Side-chain preferences of a minibinder against a DUF2249 domain-containing protein

This site on the target, a DUF2249 domain-containing protein from the Terrabacteria group, posed a mixed chemical problem. A binder had to cover methionine, leucine, valine and proline side chains spread over helix, strand and loop, while accommodating the charged and polar groups beside them. Every structure and every effect on binding described here was computed, and none was measured.

Target sequence: MLAAPTGLVLDIRGLTPAMRRPVVFAVVDKMLELDCMDSIVVICDHDPSGLGYQLDLRRESRGRFEFDCDQRLDGAWVALIRRKI

Starting binder sequence: SVPELPRELIPIIKYVVKVLREMFPLMKKAYGLEEAKEKGLKLVDDAKEQIMKAAEDEVRNVLGDSEDAKGAIERLKKEGAKDFGEFKKEYRAA

Structure prediction before any mutation:
């Protein structure tokens, strides 16, 4: 049985769309800068694959994370953003 | 519907502060109290700059350089200074 990940949960469903990426990017940047967090879980109301793509385009995060996403039974989307290594 | 833009953005600022507050226990465990406080103050300053820029850019994107945009940016700056400032006090007091 795996222990709960050491990280944060971001529910962006209540955020205006224009602010969703800036908030995710700011939190991801802090995860990568600090050694005390392994992952961030992002809860969305739509397929979050675009976040993964945008994180790969940013110099601050490119090559430094793994991105996975899946849809829950209730229809919400969940992305897991994990620090590499 | 076209809701008043600062009314949508201010809760987002507060949400970001909440998320940053949740980082502190993790930092304290990893670095100890004094280093966590130092890192936390820098983290708050960095996050404030990043989030406030995004919020102000959205105001300019929607309202241009109008008088309404100036007022909305002033309100955002005031609320940001308040919310992030209160959070910084918490780090100093810990």
């Amino acid at each position: 049985m795996l222990a709960a990940p050491t990280g944060l949960v971001l529910d962006i469903r209540g955020l205006t769309p224009a602010m969703r990426r800036p908030v995710v990017f700011a939190v991801v940047d802090k995860m990568l800068e600090l050694d005390c967090m392994d992952s961030i879980v992002v809860i969305c109301d739509h397929d979050p694959s675009g976040l993964g793509y945008q994180l790969d385009l940013r110099r601050e995060s490119r090559g430094r994370f793994e991105f996975d996403c899946d849809q829950r039974l209730d229809g919400a989307w969940v992305a897991l953003i994990r620090r590499k290594i | 519907s076209v809701p008043e833009l600062p009314r949508e953005l201010i809760p987002i600022i507060k949400y970001v502060v909440k998320v940053l507050r949740e980082m502190f226990p993790l930092m304290k465990k990893a670095y100890g109290l004094e280093e966590a406080k130092e890192k936390g103050l820098k983290l708050v300053d960095d996050a404030k700059e990043q989030i406030m820029k995004a919020a102000e850019d959205e105001v300019r994107n929607v309202l241009g350089d109008s008088e309404d945009a100036k007022g909305a940016i002033e309100r955002l700056k005031k609320e940001g200074a308040k919310d992030f400032g209160e959070f910084k006090k918490e780090y100093r007091a810990a």

The 94-residue binder engaged the site with two helices. Helix 1 ran from target Met19 past Leu10 to Cys36, while helix 2 followed the target helix from Ala18 to Glu33. All edits refer to the binder, and each mutant was made from and compared with the current lead, initially the starting design.

(1) Ile12Ser + Leu43Ala outperformed the start in silico and became the current lead. In helix 1, Ser12 kept the isoleucine's contacts with target Leu15 and Met19 and hydrogen-bonded to target Thr16, as did the nearby binder backbone. In helix 2, Ala43 only grazed target Lys30, where leucine had rested. Smaller side chains may have let the helices settle better, but neither edit was tested alone.

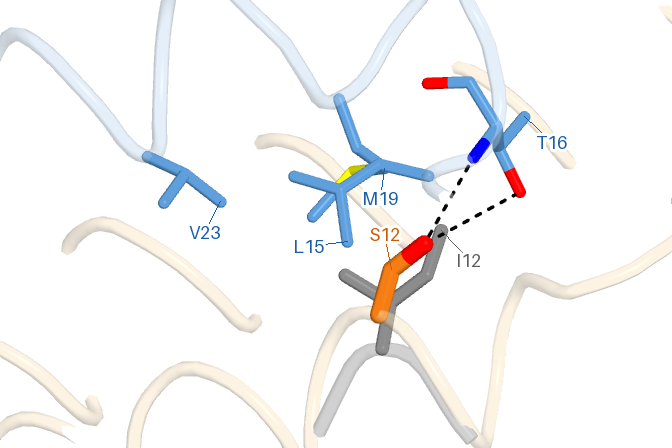
Ile12Ser beside target Leu15, Thr16 and Met19, with the old side chain gray, the new one orange and target residues blue. Each close-up shows one of several predicted models, with close polar atoms joined by dashes; the discussion ignores those that don't recur across predictions.

(2) Leu9His was predicted to bind far worse. This helix 1 position still touched target Met19, but the backbone of binder residues 7 to 9 lost its hydrogen bonds to target Thr16. A polar, rigid imidazole probably suited the methionine less well than leucine did.

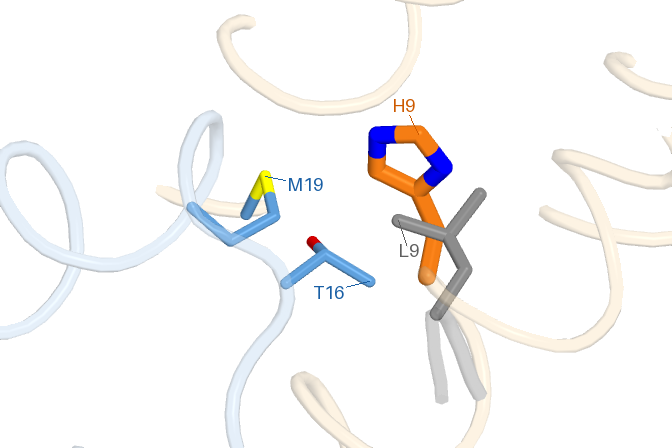
Leu9His with target Thr16 and Met19.

(3) With Glu22Phe + Tyr31Leu, predicted affinity fell. In helix 1, Phe22 lay against target Leu8, which glutamate had hardly reached, whereas Leu31 lost the tyrosine's hydrogen bond to the target Leu34 backbone and found no lasting partner. Bonding to target Thr16 also diminished, and the cost could not be assigned to either edit.

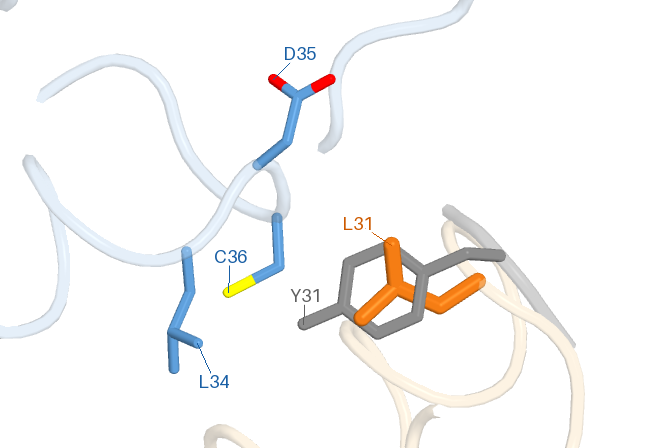
Tyr31Leu near target Leu34, Asp35 and Cys36.

(4) Tyr15His was a poorer predicted binder. Both rings reached from helix 1 to target Leu10 and Leu15, but only tyrosine hydrogen-bonded to the backbone of target Asp11. Histidine was probably too short to cover the leucines and also reach that strand's backbone.

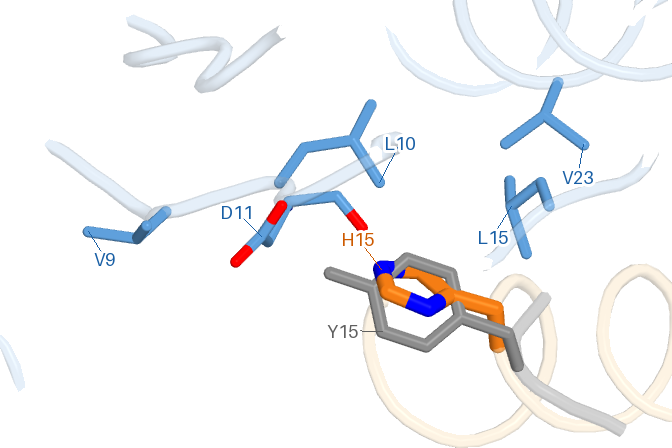
Tyr15His among target Leu10, Asp11 and Leu15.

(5) Tyr31His left predicted affinity essentially unchanged and was not kept. Histidine preserved the hydrogen bond to the target Leu34 backbone and also touched target Asp35, suggesting that a smaller polar ring served about as well beside this loop.

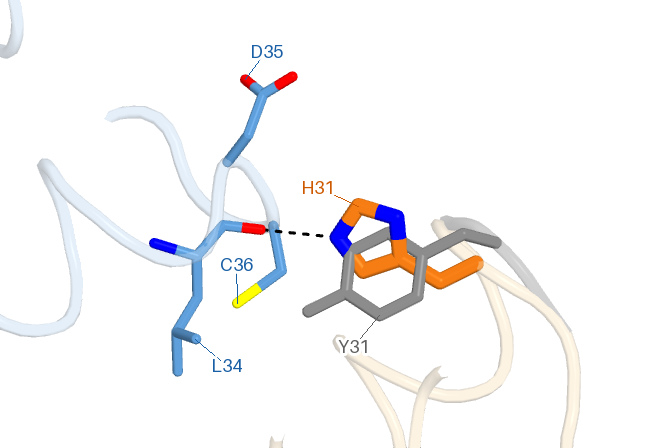
Tyr31His near target Leu34, Asp35 and Cys36.

(6) Gln50Tyr + Ile51Leu, both in helix 2, underperformed in silico. Tyr50 stayed on target Ala26 and reached Pro22, while Leu51 added target Met19 to the isoleucine's contacts with Pro22, Val23 and Ala26. These broader contacts did not explain the decline.

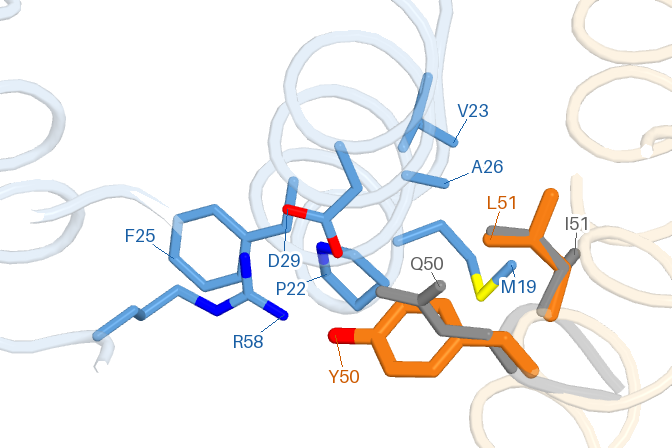
Gln50Tyr + Ile51Leu with target Met19, Pro22, Val23 and Ala26.

(7) The predicted effect of Met23Ile + Gly40Ile was neutral. In helix 1, Ile23 held on to target Leu8 and Met37 but lacked the methionine's reach to target Val27 and Lys30. Binder position 40 made no lasting contact in either form. A shorter hydrophobic residue at 23 thus seemed adequate, at least in this pairing.

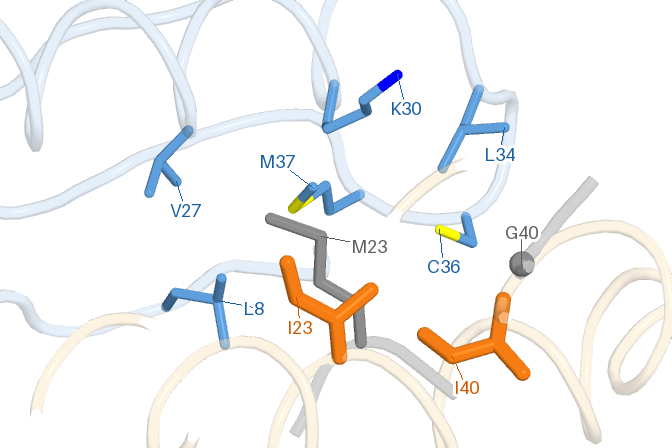
Met23Ile + Gly40Ile with target Leu8, Val27, Lys30 and Met37.

(8) Predicted affinity rose with Ala47Met, which was carried into the current lead. Alanine had made no stable contact from helix 2, whereas methionine extended to target Ala26 and Lys30. Its flexible, nonpolar chain probably filled spare room beside the alanine methyl group and the lysine's hydrocarbon stem. The gain came despite the loss of some backbone bonding to target Thr16.

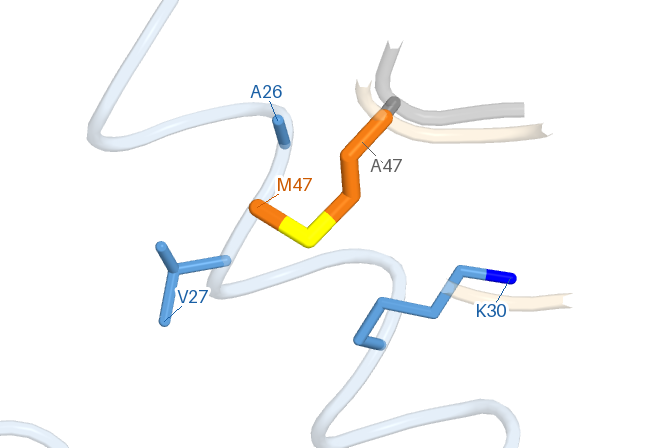
Ala47Met facing target Ala26, Val27 and Lys30.

(9) Leu9Trp was predicted to bind worse. Leucine had touched target Thr16 and Met19, whereas the indole met target Ala18 and Met19, and binder Ala54 lost contact with that methionine. Together with the histidine result, this suggested that an aliphatic chain fitted here better than a ring.

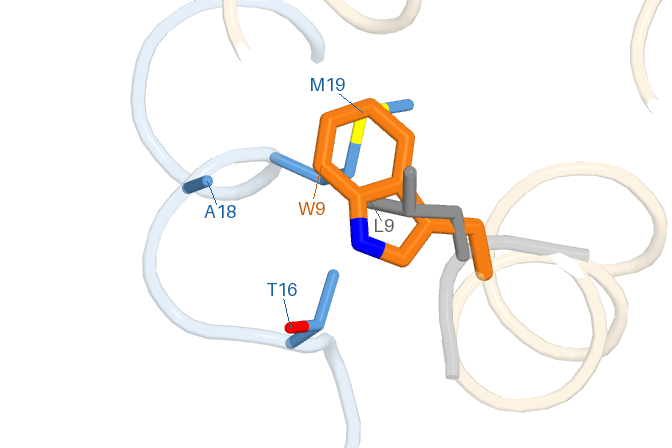
Leu9Trp with target Thr16, Ala18 and Met19.

(10) Tyr31Asp + Ala43Val roughly matched the current lead in silico. Asp31 gave up the hydrogen bond to the target Leu34 backbone, while Val43 touched that leucine as well as target Lys30. Either the bond was dispensable or valine compensated for it.

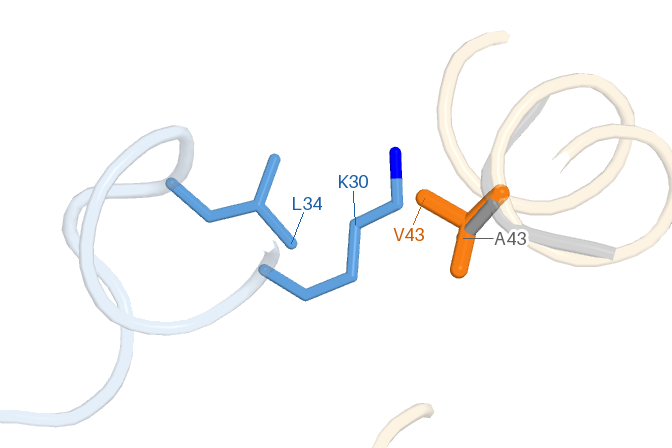
Ala43Val beside target Lys30 and Leu34.

(11) Met27Leu + Glu58Asn was predicted to bind about equally well. In helix 1, Leu27 retained target Cys36 but lost the methionine's contact with target Leu34. In helix 2, Asn58 leaned on target Ala18 as glutamate had, so a negative charge there appeared unnecessary.

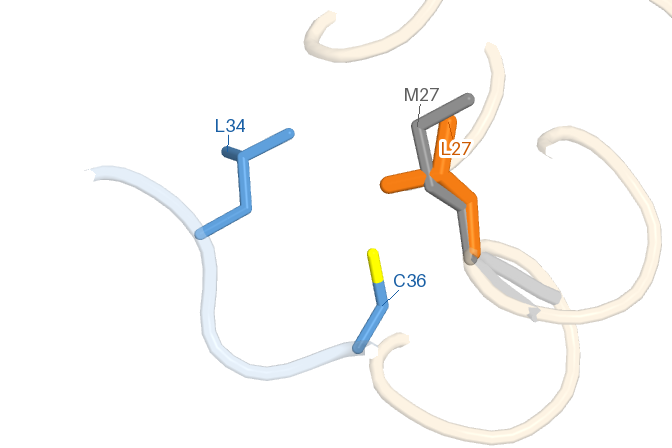
Met27Leu with target Leu34 and Cys36.

(12) For Tyr31Ile + Ala43Asp, the predicted effect was negative. Ile31 lost the bond to the target Leu34 backbone. Asp43 formed a salt bridge with target Lys30 but also sat near target Glu33. Repulsion and the cost of desolvating a carboxylate may have outweighed the bridge, although Ile31 could also have been responsible.

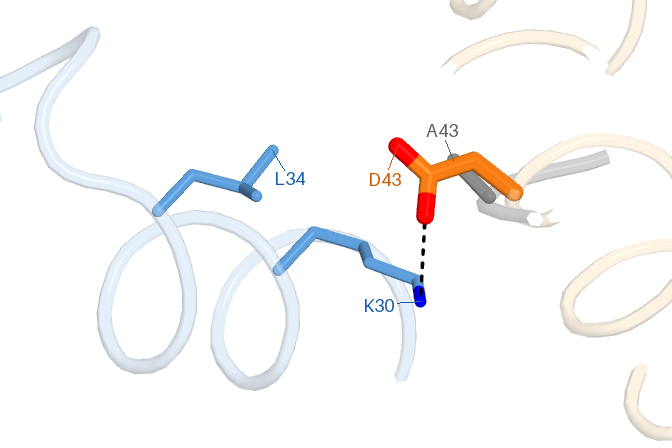
Ala43Asp beside target Lys30 and Leu34.

(13) Gln50Ser made little difference to predicted affinity. Glutamine had covered target Ala26 and hydrogen-bonded to target Asp29, whereas serine merely brushed the alanine. That bond was probably worth little, as is common where water can substitute.

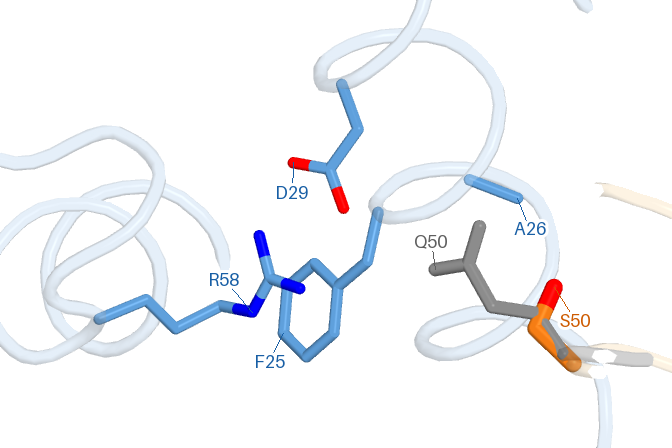
Gln50Ser near target Phe25, Ala26 and Asp29.

(14) Arg60His + Glu74Lys was a comparable predicted binder. Neither position, in helices 2 and 3 respectively, engaged the target before or after, which probably explained the tolerance of altered charge.

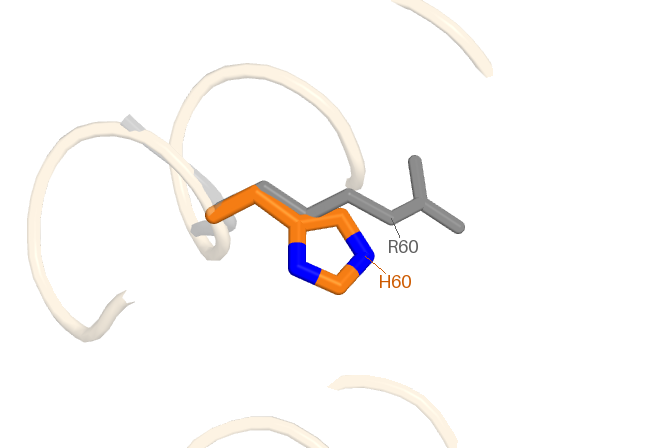
Arg60His, with no target residue close enough to be drawn.

(15) Ala43Val alone had a neutral predicted effect. Valine, like alanine, rested against target Lys30. Since it brought no benefit itself, it was unlikely to have masked a penalty in mutant 10, implying that the hydrogen bond from binder Tyr31 was dispensable.

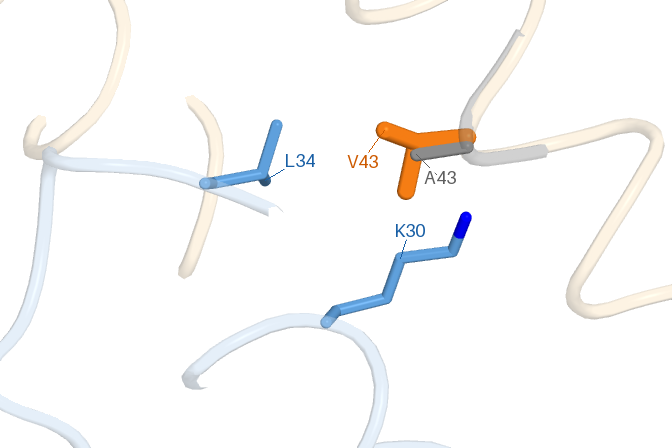
Ala43Val with target Lys30 and Leu34.

(16) Ser12Val + Tyr91Val outperformed the current lead in silico and replaced it. Val12 remained against target Met19 but gave up the serine's hydrogen bond to the target Thr16 backbone. Position 91, in helix 3, had no steady contact with the target either way. A compact nonpolar residue may have suited the methionine, but the contacts showed no clear gain, and an indirect effect of Val91 could not be excluded.

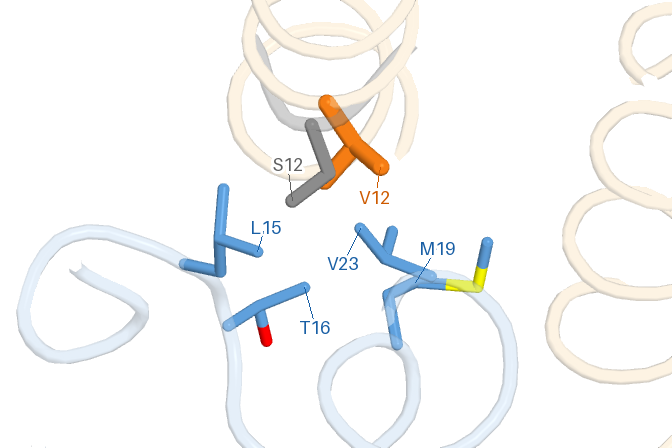
Ser12Val beside target Leu15, Thr16 and Met19.

Mutant 16 was the best design overall. It differed from the start by Ile12Val + Leu43Ala + Ala47Met + Tyr91Val, was predicted to bind far better, and had a confidently modelled interface.

Final binder sequence: SVPELPRELIPVIKYVVKVLREMFPLMKKAYGLEEAKEKGLKAVDDMKEQIMKAAEDEVRNVLGDSEDAKGAIERLKKEGAKDFGEFKKEVRAA

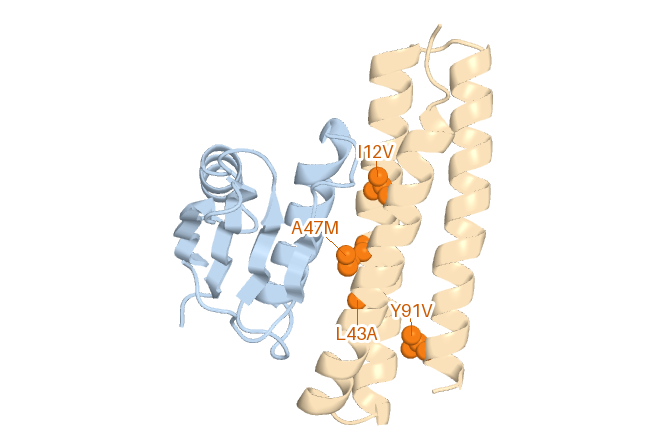
The final complex, with the target pale blue, the binder pale orange and side chains that differ from the start as orange spheres.

The predictions favored a largely nonpolar binding face with carefully sized side chains. On binder helix 1, this meant leucine at 9 and a compact residue at 12 against target Met19, with tyrosine at 15 reaching the target Asp11 backbone. Binder Val16, Val19 and Met23 continued the hydrophobic surface over target Val23, Leu10 and Leu8, although positions 16 and 19 were never varied. On helix 2, the best-isolated gain was methionine at 47 against target Ala26 and Lys30, accompanied by alanine or valine at binder position 43. Hydrogen bonds from binder positions 31 and 50 appeared optional. The predictions argued against histidine or tryptophan at 9 and histidine at 15. Less certainly, because those edits came in pairs, they also disfavored aspartate at 43, leucine or isoleucine at 31, phenylalanine at 22, and Tyr50 combined with Leu51.